User: The target is a Bacilli antitoxin SocA-like Panacea domain-containing protein: MSKPYLAMYVADYIIDYCNKHDIEINNLKLQKVMYYLQAKSLVETNEPLIDEELQKWKYGPVVPTVYHEYKNNGAGNISDIGPILREAKPGEKANFLGRYVQEIYSPELIGQDDRESINEVVNSLSKYTGFELVNKTHEHSIWKNAESRINEGAQGIMYTDEEIKNFFTNNEEAQLWKQA

The starting design is a 70-residue minibinder: GPLRKFTPAEKVSVRRTLAEAEASIASRFGGPERRRLSRMARLIREVFRAGDIDADILLDSLEQLKNLAQ

Computed backbone of the complex, before any changes:
Amino acid sequence: MSKPYLAMYVADYIIDYCNKHDIEINNLKLQKVMYYLQAKSLVETNEPLIDEELQKWKYGPVVPTVYHEYKNNGAGNISDIGPILREAKPGEKANFLGRYVQEIYSPELIGQDDRESINEVVNSLSKYTGFELVNKTHEHSIWKNAESRINEGAQGIMYTDEEIKNFFTNNEEAQLWKQA
Amino acid sequence: GPLRKFTPAEKVSVRRTLAEAEASIASRFGGPERRRLSRMARLIREVFRAGDIDADILLDSLEQLKNLAQ
């Protein structure tokens, strides 16, 4: 398979990798790792890694579908992976709501080069807590410019791929994956 | 054919049944199974709120969730 991927494919790959390498990963940190992965892919290849948009939330960037999947883990480590619930492909028999199927997770859902790129980001970010990454993302202009709207309770404020790419291209110090 | 719409009584029943299933899921399940069932419940709620589904299809899926959440 090739990018862009369903966000849950990338999320579950990150969790699986972290568990295999004794790296702690909770829902908060997972969201930040996914943001930096999207940034790396846009800067280095001009293509998104994730086929879903991130949103600007109080605690920084979030992929909502992934957040809601793991919200019941609270601040705790995510130690297991269940089936992925996704939209049925054209011609595929949907088993739920006439629209969805359940898919067993496999790392081969992510192409080999993209797996290596994800591993790099996960390893580079392993030294930071989720809250340290939140604080860094709050200093990014593309989040900060929305801060007052976020604090007033506005919902659905999206990052665009263009603004992510432009911010990280023009602010190389923010490219944490290069600072391993 | 055209999408069958929910009656007002069905809308009330869907909200009640879904809330009961969500409570059962939270109290009786853990780990990947709780996540699976919670995700199904969330999708039913989202599609119901959007209103772009045949009522019989949504009711079938809600019954499926109820049976799994026992």
């Amino acid at each position: 398979m090739s990018k862009p991927y369903l966000a849950m494919y990338v999320a579950d790959y990150i969790i699986d990798y972290c568990n295999k390498h004794d790296i702690e990963i909770n829902n908060l940190k997972l969201q930040k790792v996914m943001y930096y992965l999207q940034a790396k892919s846009l800067v280095e290849t001009n293509e998104p890694l994730i086929d879903e948009e991130l949103q600007k939330w109080k605690y920084g960037p979030v992929v909502p579908t992934v957040y809601h999947e793991y919200k019941n883990n609270g601040a705790g480590n995510i130690s297991d992976i269940g089936p992925i619930l996704r939209e049925a492909k054209p011609g595929e028999k949907a088993n739920f709501l006439g629209r969805y199927v359940q898919e067993i997770y496999s790392p081969e859902l992510i192409g080999q080069d993209d797996r290596e790129s994800i591993n790099e980001v996960v390893n580079s970010l392993s030294k930071y807590t989720g809250f340290e990454l939140v604080n860094k993302t709050h200093e990014h202009s593309i989040w900060k410019n929305a801060e007052s709207r976020i604090n007033e309770g506005a919902q659905g404020i999206m990052y665009t791929d263009e603004e992510i790419k432009n911010f990280f291209t023009n602010n190389e110090e923010a490219q944490l994956w290069k600072q391993a | 054919g055209p999408l069958r719409k929910f009656t007002p009584a069905e809308k009330v029943s869907v909200r009640r049944t879904l809330a009961e299933a969500e409570a059962s899921i939270a109290s009786r399940f853990g780990g990947p199974e709780r996540r699976r069932l919670s995700r199904m419940a969330r999708l039913i709620r989202e599609v119901f709120r959007a209103g772009d589904i045949d009522a019989d299809i949504l009711l079938d899926s809600l019954e499926q969730l109820k049976n799994l959440a026992q």

Where do they meet?

Expert: All structures and binding outcomes here are computed, not measured. The site has an acidic patch, where target Glu69 and Asp80 meet arginines on binder helix 2. It also has a hydrophobic patch, target Leu85, Phe96, Leu97 and Tyr100, covered by binder helices 2 and 3 and the loop between them. Each candidate makes substitutions in the best binder so far, the parent.

User: Does S61V improve complementarity with the target?

Expert: No, predicted binding worsens greatly. In helix 3, binder Ser61 lies against target Phe96 and Leu97 and hydrogen-bonds to the Leu97 backbone. Valine cannot make that bond and adds bulk, which may explain the loss, but the candidate has no reliable pose to check.

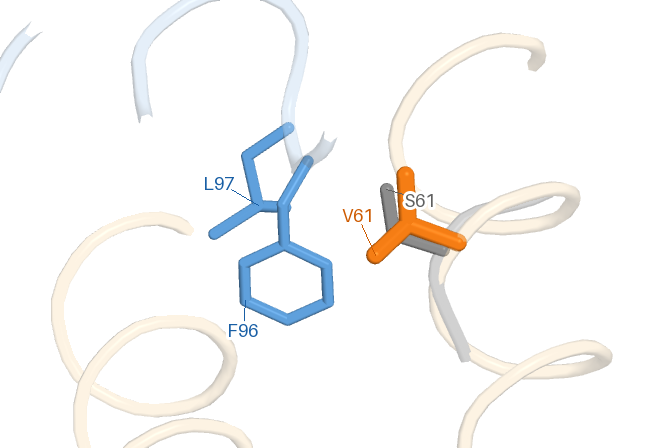
S61V is overlaid on the parent's pose, with the old side chain gray, the new one orange, and target Phe96 and Leu97 blue. These views use one predicted model apiece and draw its polar contacts as dashes; the text counts only contacts that most of the models share.

User: Are R39Y, L43M and S61Y together predicted to strengthen or weaken binding?

Expert: They are predicted to weaken it severely. The binder gives up Arg39's salt bridge to target Glu69, alters Leu43's hydrophobic contact and replaces little Ser61 with a ring. Its placement becomes uncertain, and no single substitution can be blamed.

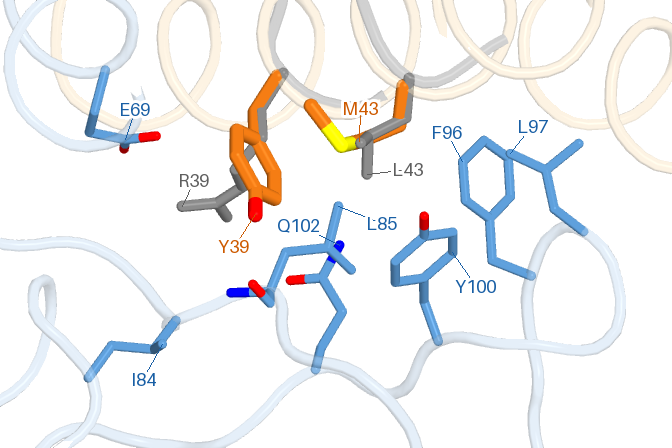
R39Y and L43M are overlaid on the parent's pose near target Glu69, Leu85 and Tyr100.

User: What does L43W do to the strength of the complex?

Expert: It weakens the predicted complex. Binder Leu43, in helix 2, nestles among target Leu85, Phe96 and Tyr100. Tryptophan may be too large there, though no dependable pose emerges to confirm that.

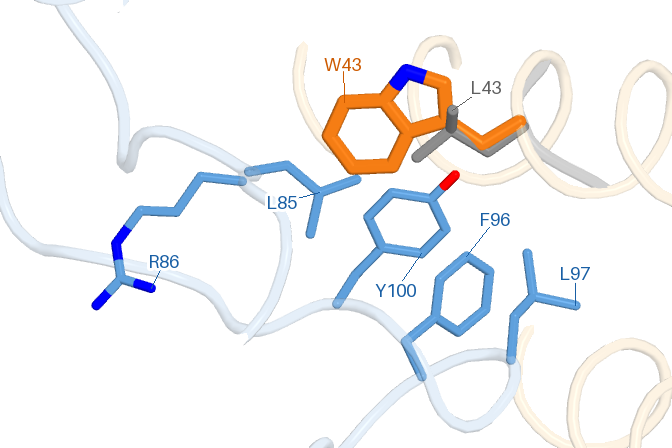
L43W is overlaid on the parent's pose beside target Leu85, Phe96 and Tyr100.

User: Can I53Q out-bind the parent?

Expert: No, it is predicted to tie, so the starting design remains the parent. This binder loop position trades nonpolar contact with target Leu97 for a hydrogen bond to its backbone, apparently an even exchange.

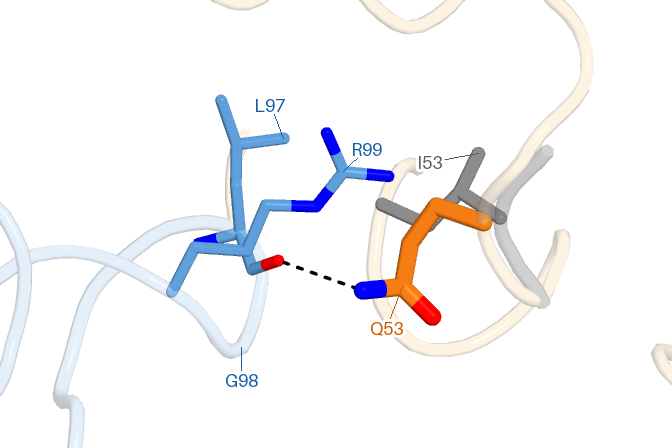
I53Q appears in the candidate's pose beside target Leu97, Gly98 and Arg99.

User: Does R35Y improve the fit at the interface?

Expert: Yes, predicted binding improves greatly, and this becomes the parent. In helix 2, binder Arg35 forms salt bridges with target Glu69 and Asp80, whereas tyrosine only grazes target His68, Glu69 and Asn72. The binder shifts, bringing its Pro32 against target Tyr70 and its Glu33 into a backbone-to-backbone hydrogen bond with target Asp80. The gain may come from this repositioning, since tyrosine's own contacts do not explain it.

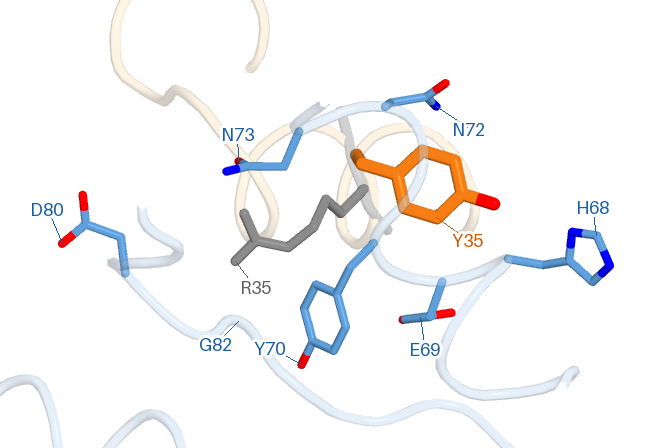
R35Y is shown with target His68, Glu69, Asn72 and Asp80.

User: Are P32N, Y35R and V47H expected to strengthen or weaken binding?

Expert: They are expected to strengthen it, and all three carry forward. Binder Asn32 keeps proline's contact with target Tyr70 and adds hydrogen bonds to target Asn73 and Asp80. The restored binder Arg35 regains its salt bridge to target Glu69, while binder His47 meets target Leu97 more lightly than valine does. The new polar bonds plausibly help, but this candidate cannot separate their contributions.

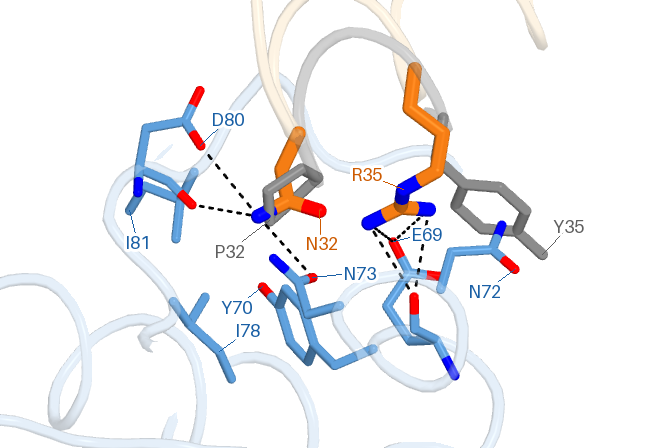
P32N and Y35R are shown with target Glu69, Tyr70, Asn73 and Asp80.

User: What do E33L, L37Y and L68E do to the complex?

Expert: They weaken it sharply in the prediction. Binder Leu33 removes a negative charge near target Asp80, and binder Tyr37 keeps leucine's contact with target Pro83. In helix 3, however, Glu68 exchanges packing against target Pro83, Gln102 and Ile104 for a hydrogen bond to Gln102. Placing a charge on that partly nonpolar surface may contribute to the loss.

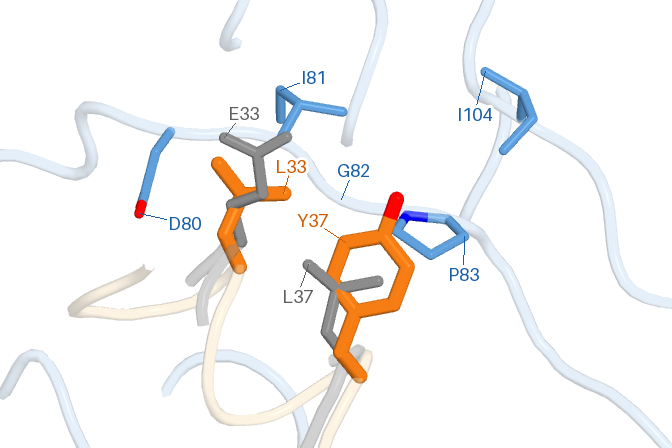
E33L and L37Y appear beside target Asp80, Gly82 and Pro83.

User: Can a candidate with R35V, L37R, I44K and L68V out-bind the parent?

Expert: No, its predicted binding falls far short, with no trustworthy pose. It removes binder Arg35's salt bridge, shortens binder Leu68, and puts charges where binder Leu37 covers target Pro83 and binder Ile44 covers target Phe96 and Leu97. Burying charge is usually costly, although the individual effects are unresolved.

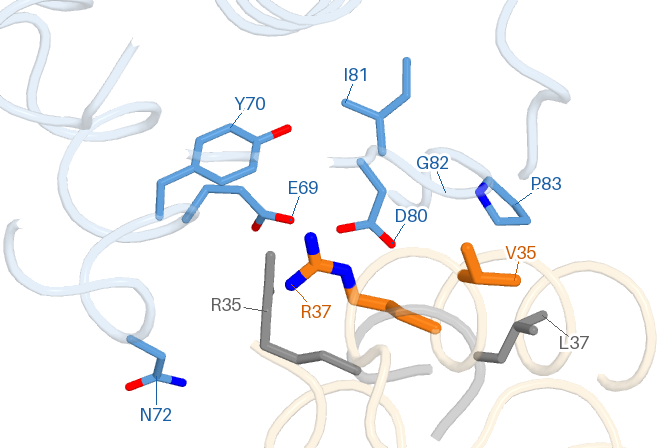
R35V and L37R are overlaid on the parent's pose near target Glu69, Asp80 and Pro83.

User: Do E33V, R35H and L43M improve complementarity?

Expert: No, predicted binding is about unchanged, and the parent stays. Binder Val33 adds packing against target Asp80, and binder Met43 reaches target Leu85 and Leu97 as well as Tyr100. Meanwhile, the binder loses Arg35's salt bridge and Asn32's side-chain bonds to target Asn73 and Asp80. Gains and losses may cancel.

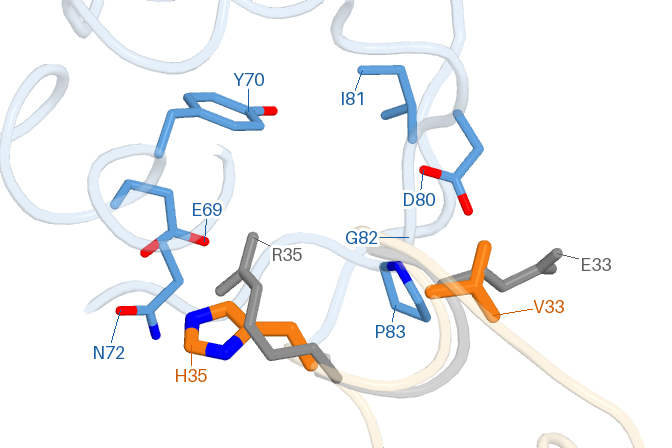
E33V and R35H appear with target Glu69, Asn72, Asp80 and Gly82.

User: Is R36M predicted to strengthen or weaken binding?

Expert: It is predicted to weaken it greatly. From helix 2, binder Arg36 forms salt bridges with target Asp12 and Glu69 and hydrogen-bonds to target Tyr70 and the Gly82 backbone. Methionine instead rests against target Pro83, Leu85 and Gln102, and the pose moves. Arginine's charged, hydrogen-bonding tip seems to anchor the binder in the acidic patch.

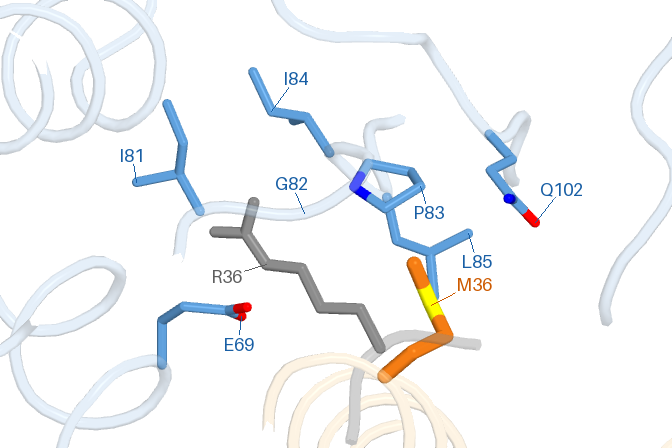
R36M is shown with target Glu69, Pro83, Leu85 and Gln102.

User: What does L43F do to the strength of the complex?

Expert: It makes the modelled complex much weaker. Binder Phe43 keeps leucine's contact with target Tyr100 and adds target Leu85, but the binder shifts and its Asn32 loses bonds to target Asn73 and the Asp80 backbone. As with tryptophan, a rigid ring may be hard to accommodate here.

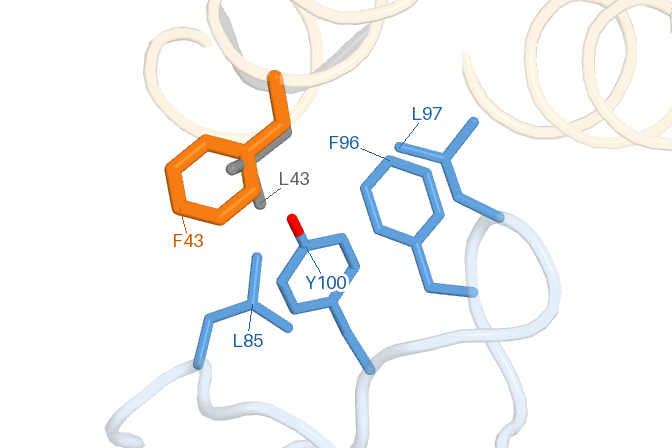
L43F appears in the candidate's pose beside target Leu85, Phe96 and Tyr100.

User: Can E33L alone out-bind the parent?

Expert: No, it is predicted to fall short. Leucine removes the like-charge pairing with target Asp80 and lies against that residue, but neighbouring binder Asn32 loses its hydrogen bonds to it. That loss may outweigh the relief from repulsion.

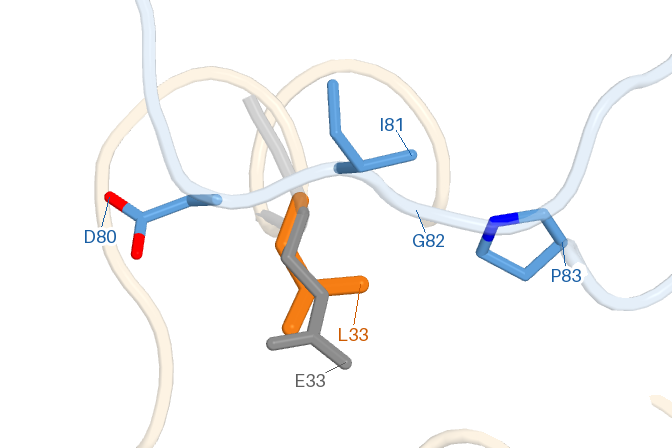
E33L is shown beside target Asp80, Ile81 and Gly82.

User: Do L3K, E10D, E33Q and Q64R improve the fit?

Expert: Yes, predicted binding improves, making this the parent. In helix 3, binder Arg64 keeps glutamine's bond to the target Asn95 backbone, lies along target Asn95 and Gln102, and hydrogen-bonds to the latter. Binder Gln33 sheds the negative charge while retaining its backbone bond to target Asp80. Binder positions 3 and 10 make no lasting target contact before or after. Both interface substitutions could help, but neither is isolated.

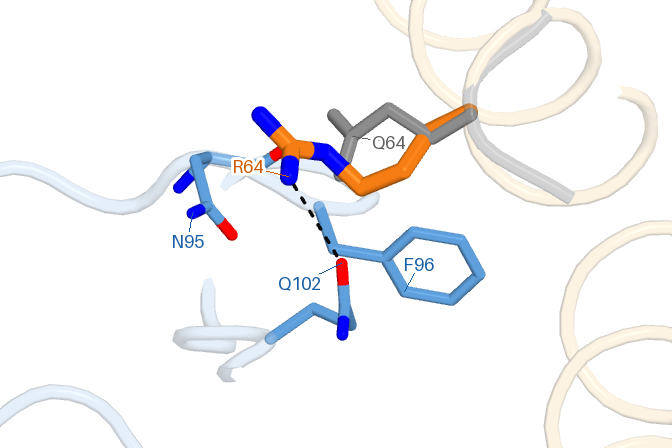
Q64R is shown with target Asn95, Phe96 and Gln102.

User: Is R39K expected to strengthen or weaken binding?

Expert: Neither; predicted binding stays about the same, and the parent is kept. Binder Arg39 forms a salt bridge with target Glu69, while lysine finds no stable partner. The bridge may be dispensable because binder Arg35 and Arg36 already engage that carboxylate.

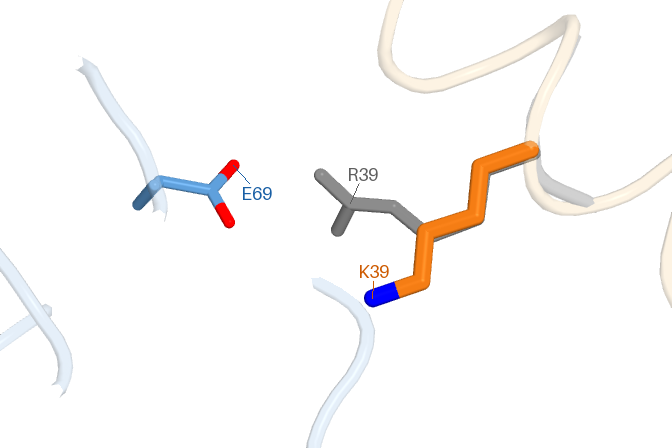
R39K appears beside target Glu69.

User: What does N32G do to the complex?

Expert: It greatly weakens predicted binding. Binder Asn32's hydrogen bonds to target Asn73 and Asp80 and its contact with target Tyr70 give way to just a backbone bond with target Ser79. Glycine's flexibility may also loosen this end of helix 2.

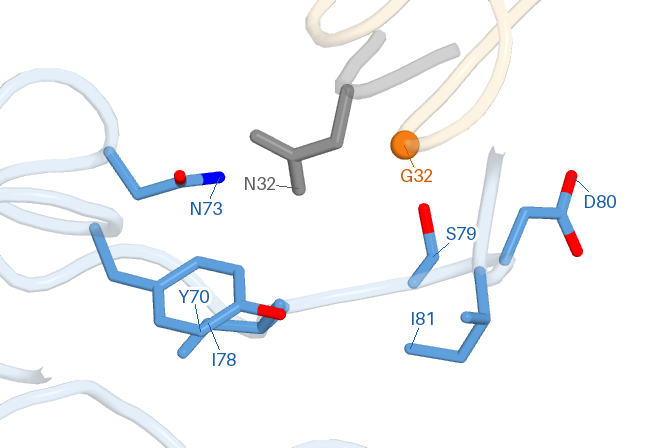
N32G is shown with target Tyr70, Asn73, Ser79 and Asp80.

User: Can N32H, I44M and L58E together out-bind the parent?

Expert: No, they are predicted to fall far short. Binder His32 bonds to target Glu69 in place of Asn73, and binder Arg35 loses its salt bridge. Binder Met44 still covers target Phe96 and Leu97, while binder Glu58 brings a charge against that leucine, which Leu58 only brushes. Either the rearranged bonds or the new charge could be costly.

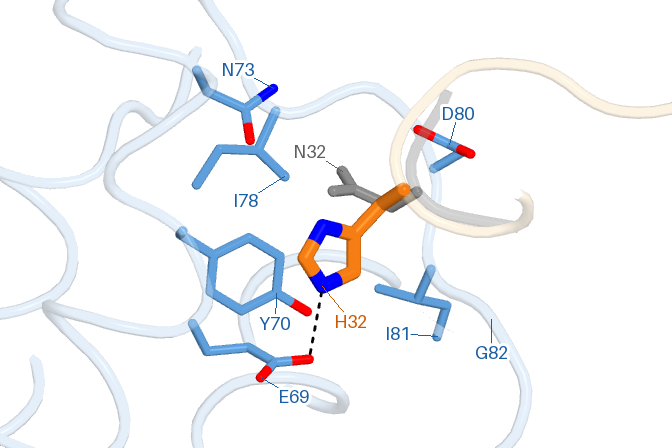
N32H appears with target Glu69, Tyr70, Asn73 and Asp80.

User: Does N32A improve complementarity?

Expert: No, predicted binding worsens. Binder Ala32 keeps the backbone bond to target Asp80 and touches target Ile81, but cannot supply asparagine's side-chain hydrogen bonds. Its remaining contacts and preference for helices may explain why it costs less than glycine.

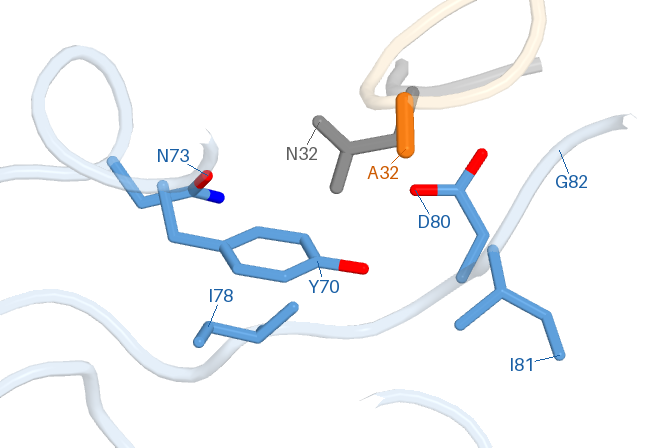
N32A is shown with target Asn73, Asp80 and Ile81.

User: Is L68F predicted to strengthen or weaken binding?

Expert: It is predicted to weaken it. Binder Phe68 retains leucine's contacts with target Pro83 and Gln102 and adds target Ile104, so the contacts alone do not explain the decline.

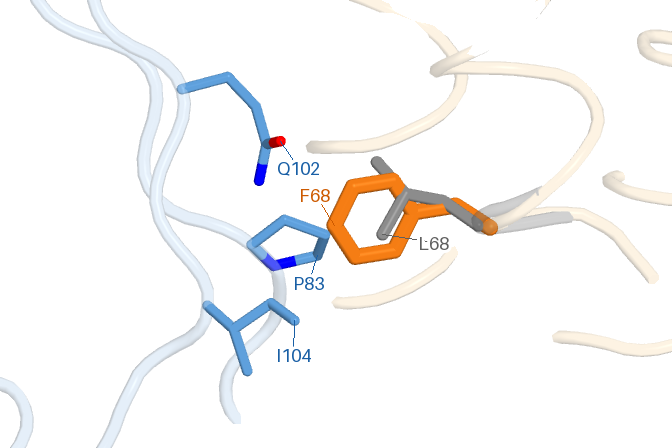
L68F appears beside target Pro83, Gln102 and Ile104.

User: Which design is best overall?

Expert: It is the one carrying L3K, E10D, P32N, E33Q, V47H and Q64R, with binder Arg35 restored. Its interface is confidently modelled, and its predicted binding is far better than the starting design's.

Its sequence is: GPKRKFTPADKVSVRRTLAEAEASIASRFGGNQRRRLSRMARLIREHFRAGDIDADILLDSLERLKNLAQ

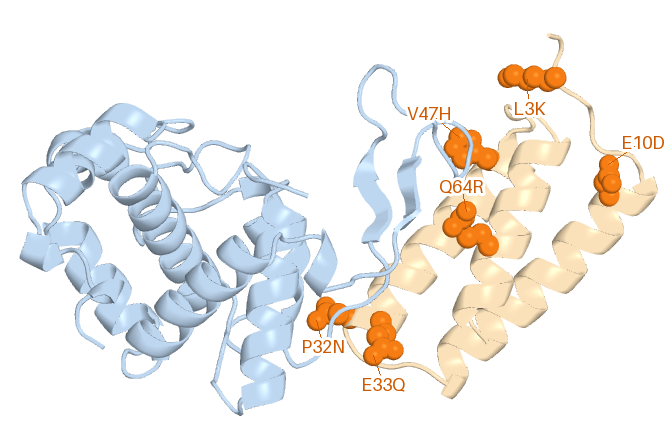
The final complex shows the target in pale blue and the binder in pale orange, with side chains that differ from the start as orange spheres.

User: What does this target want from a binder?

Expert: At the acidic patch, the predictions favor asparagine at binder position 32, bonding to target Asn73 and Asp80, and arginine at binder position 36, bridging target Asp12 and Glu69. Binder Arg39 tolerates lysine, and the value of binder Arg35 seems to depend on its neighbours and the pose. Neutral, polar Gln33 and long, hydrogen-bonding Arg64 also suit the binder, though their support comes from a combined candidate.

At the hydrophobic patch, the favored binder keeps nonpolar Met40, Leu43, Ile44 and Ile57 around target Phe96, Leu97 and Tyr100. Its small Ser61 bonds to the target backbone, and its Leu37 and Leu68 cover target Pro83.

The predictions argue against aromatic rings at binder positions 43 and 68, valine at 61, leucine at 33, and stripping the polar groups from 32 or 36. Less directly, they disfavor charges on the nonpolar contacts. Added packing alone does not reliably improve predicted binding, especially when it disturbs the hydrogen bonds nearby.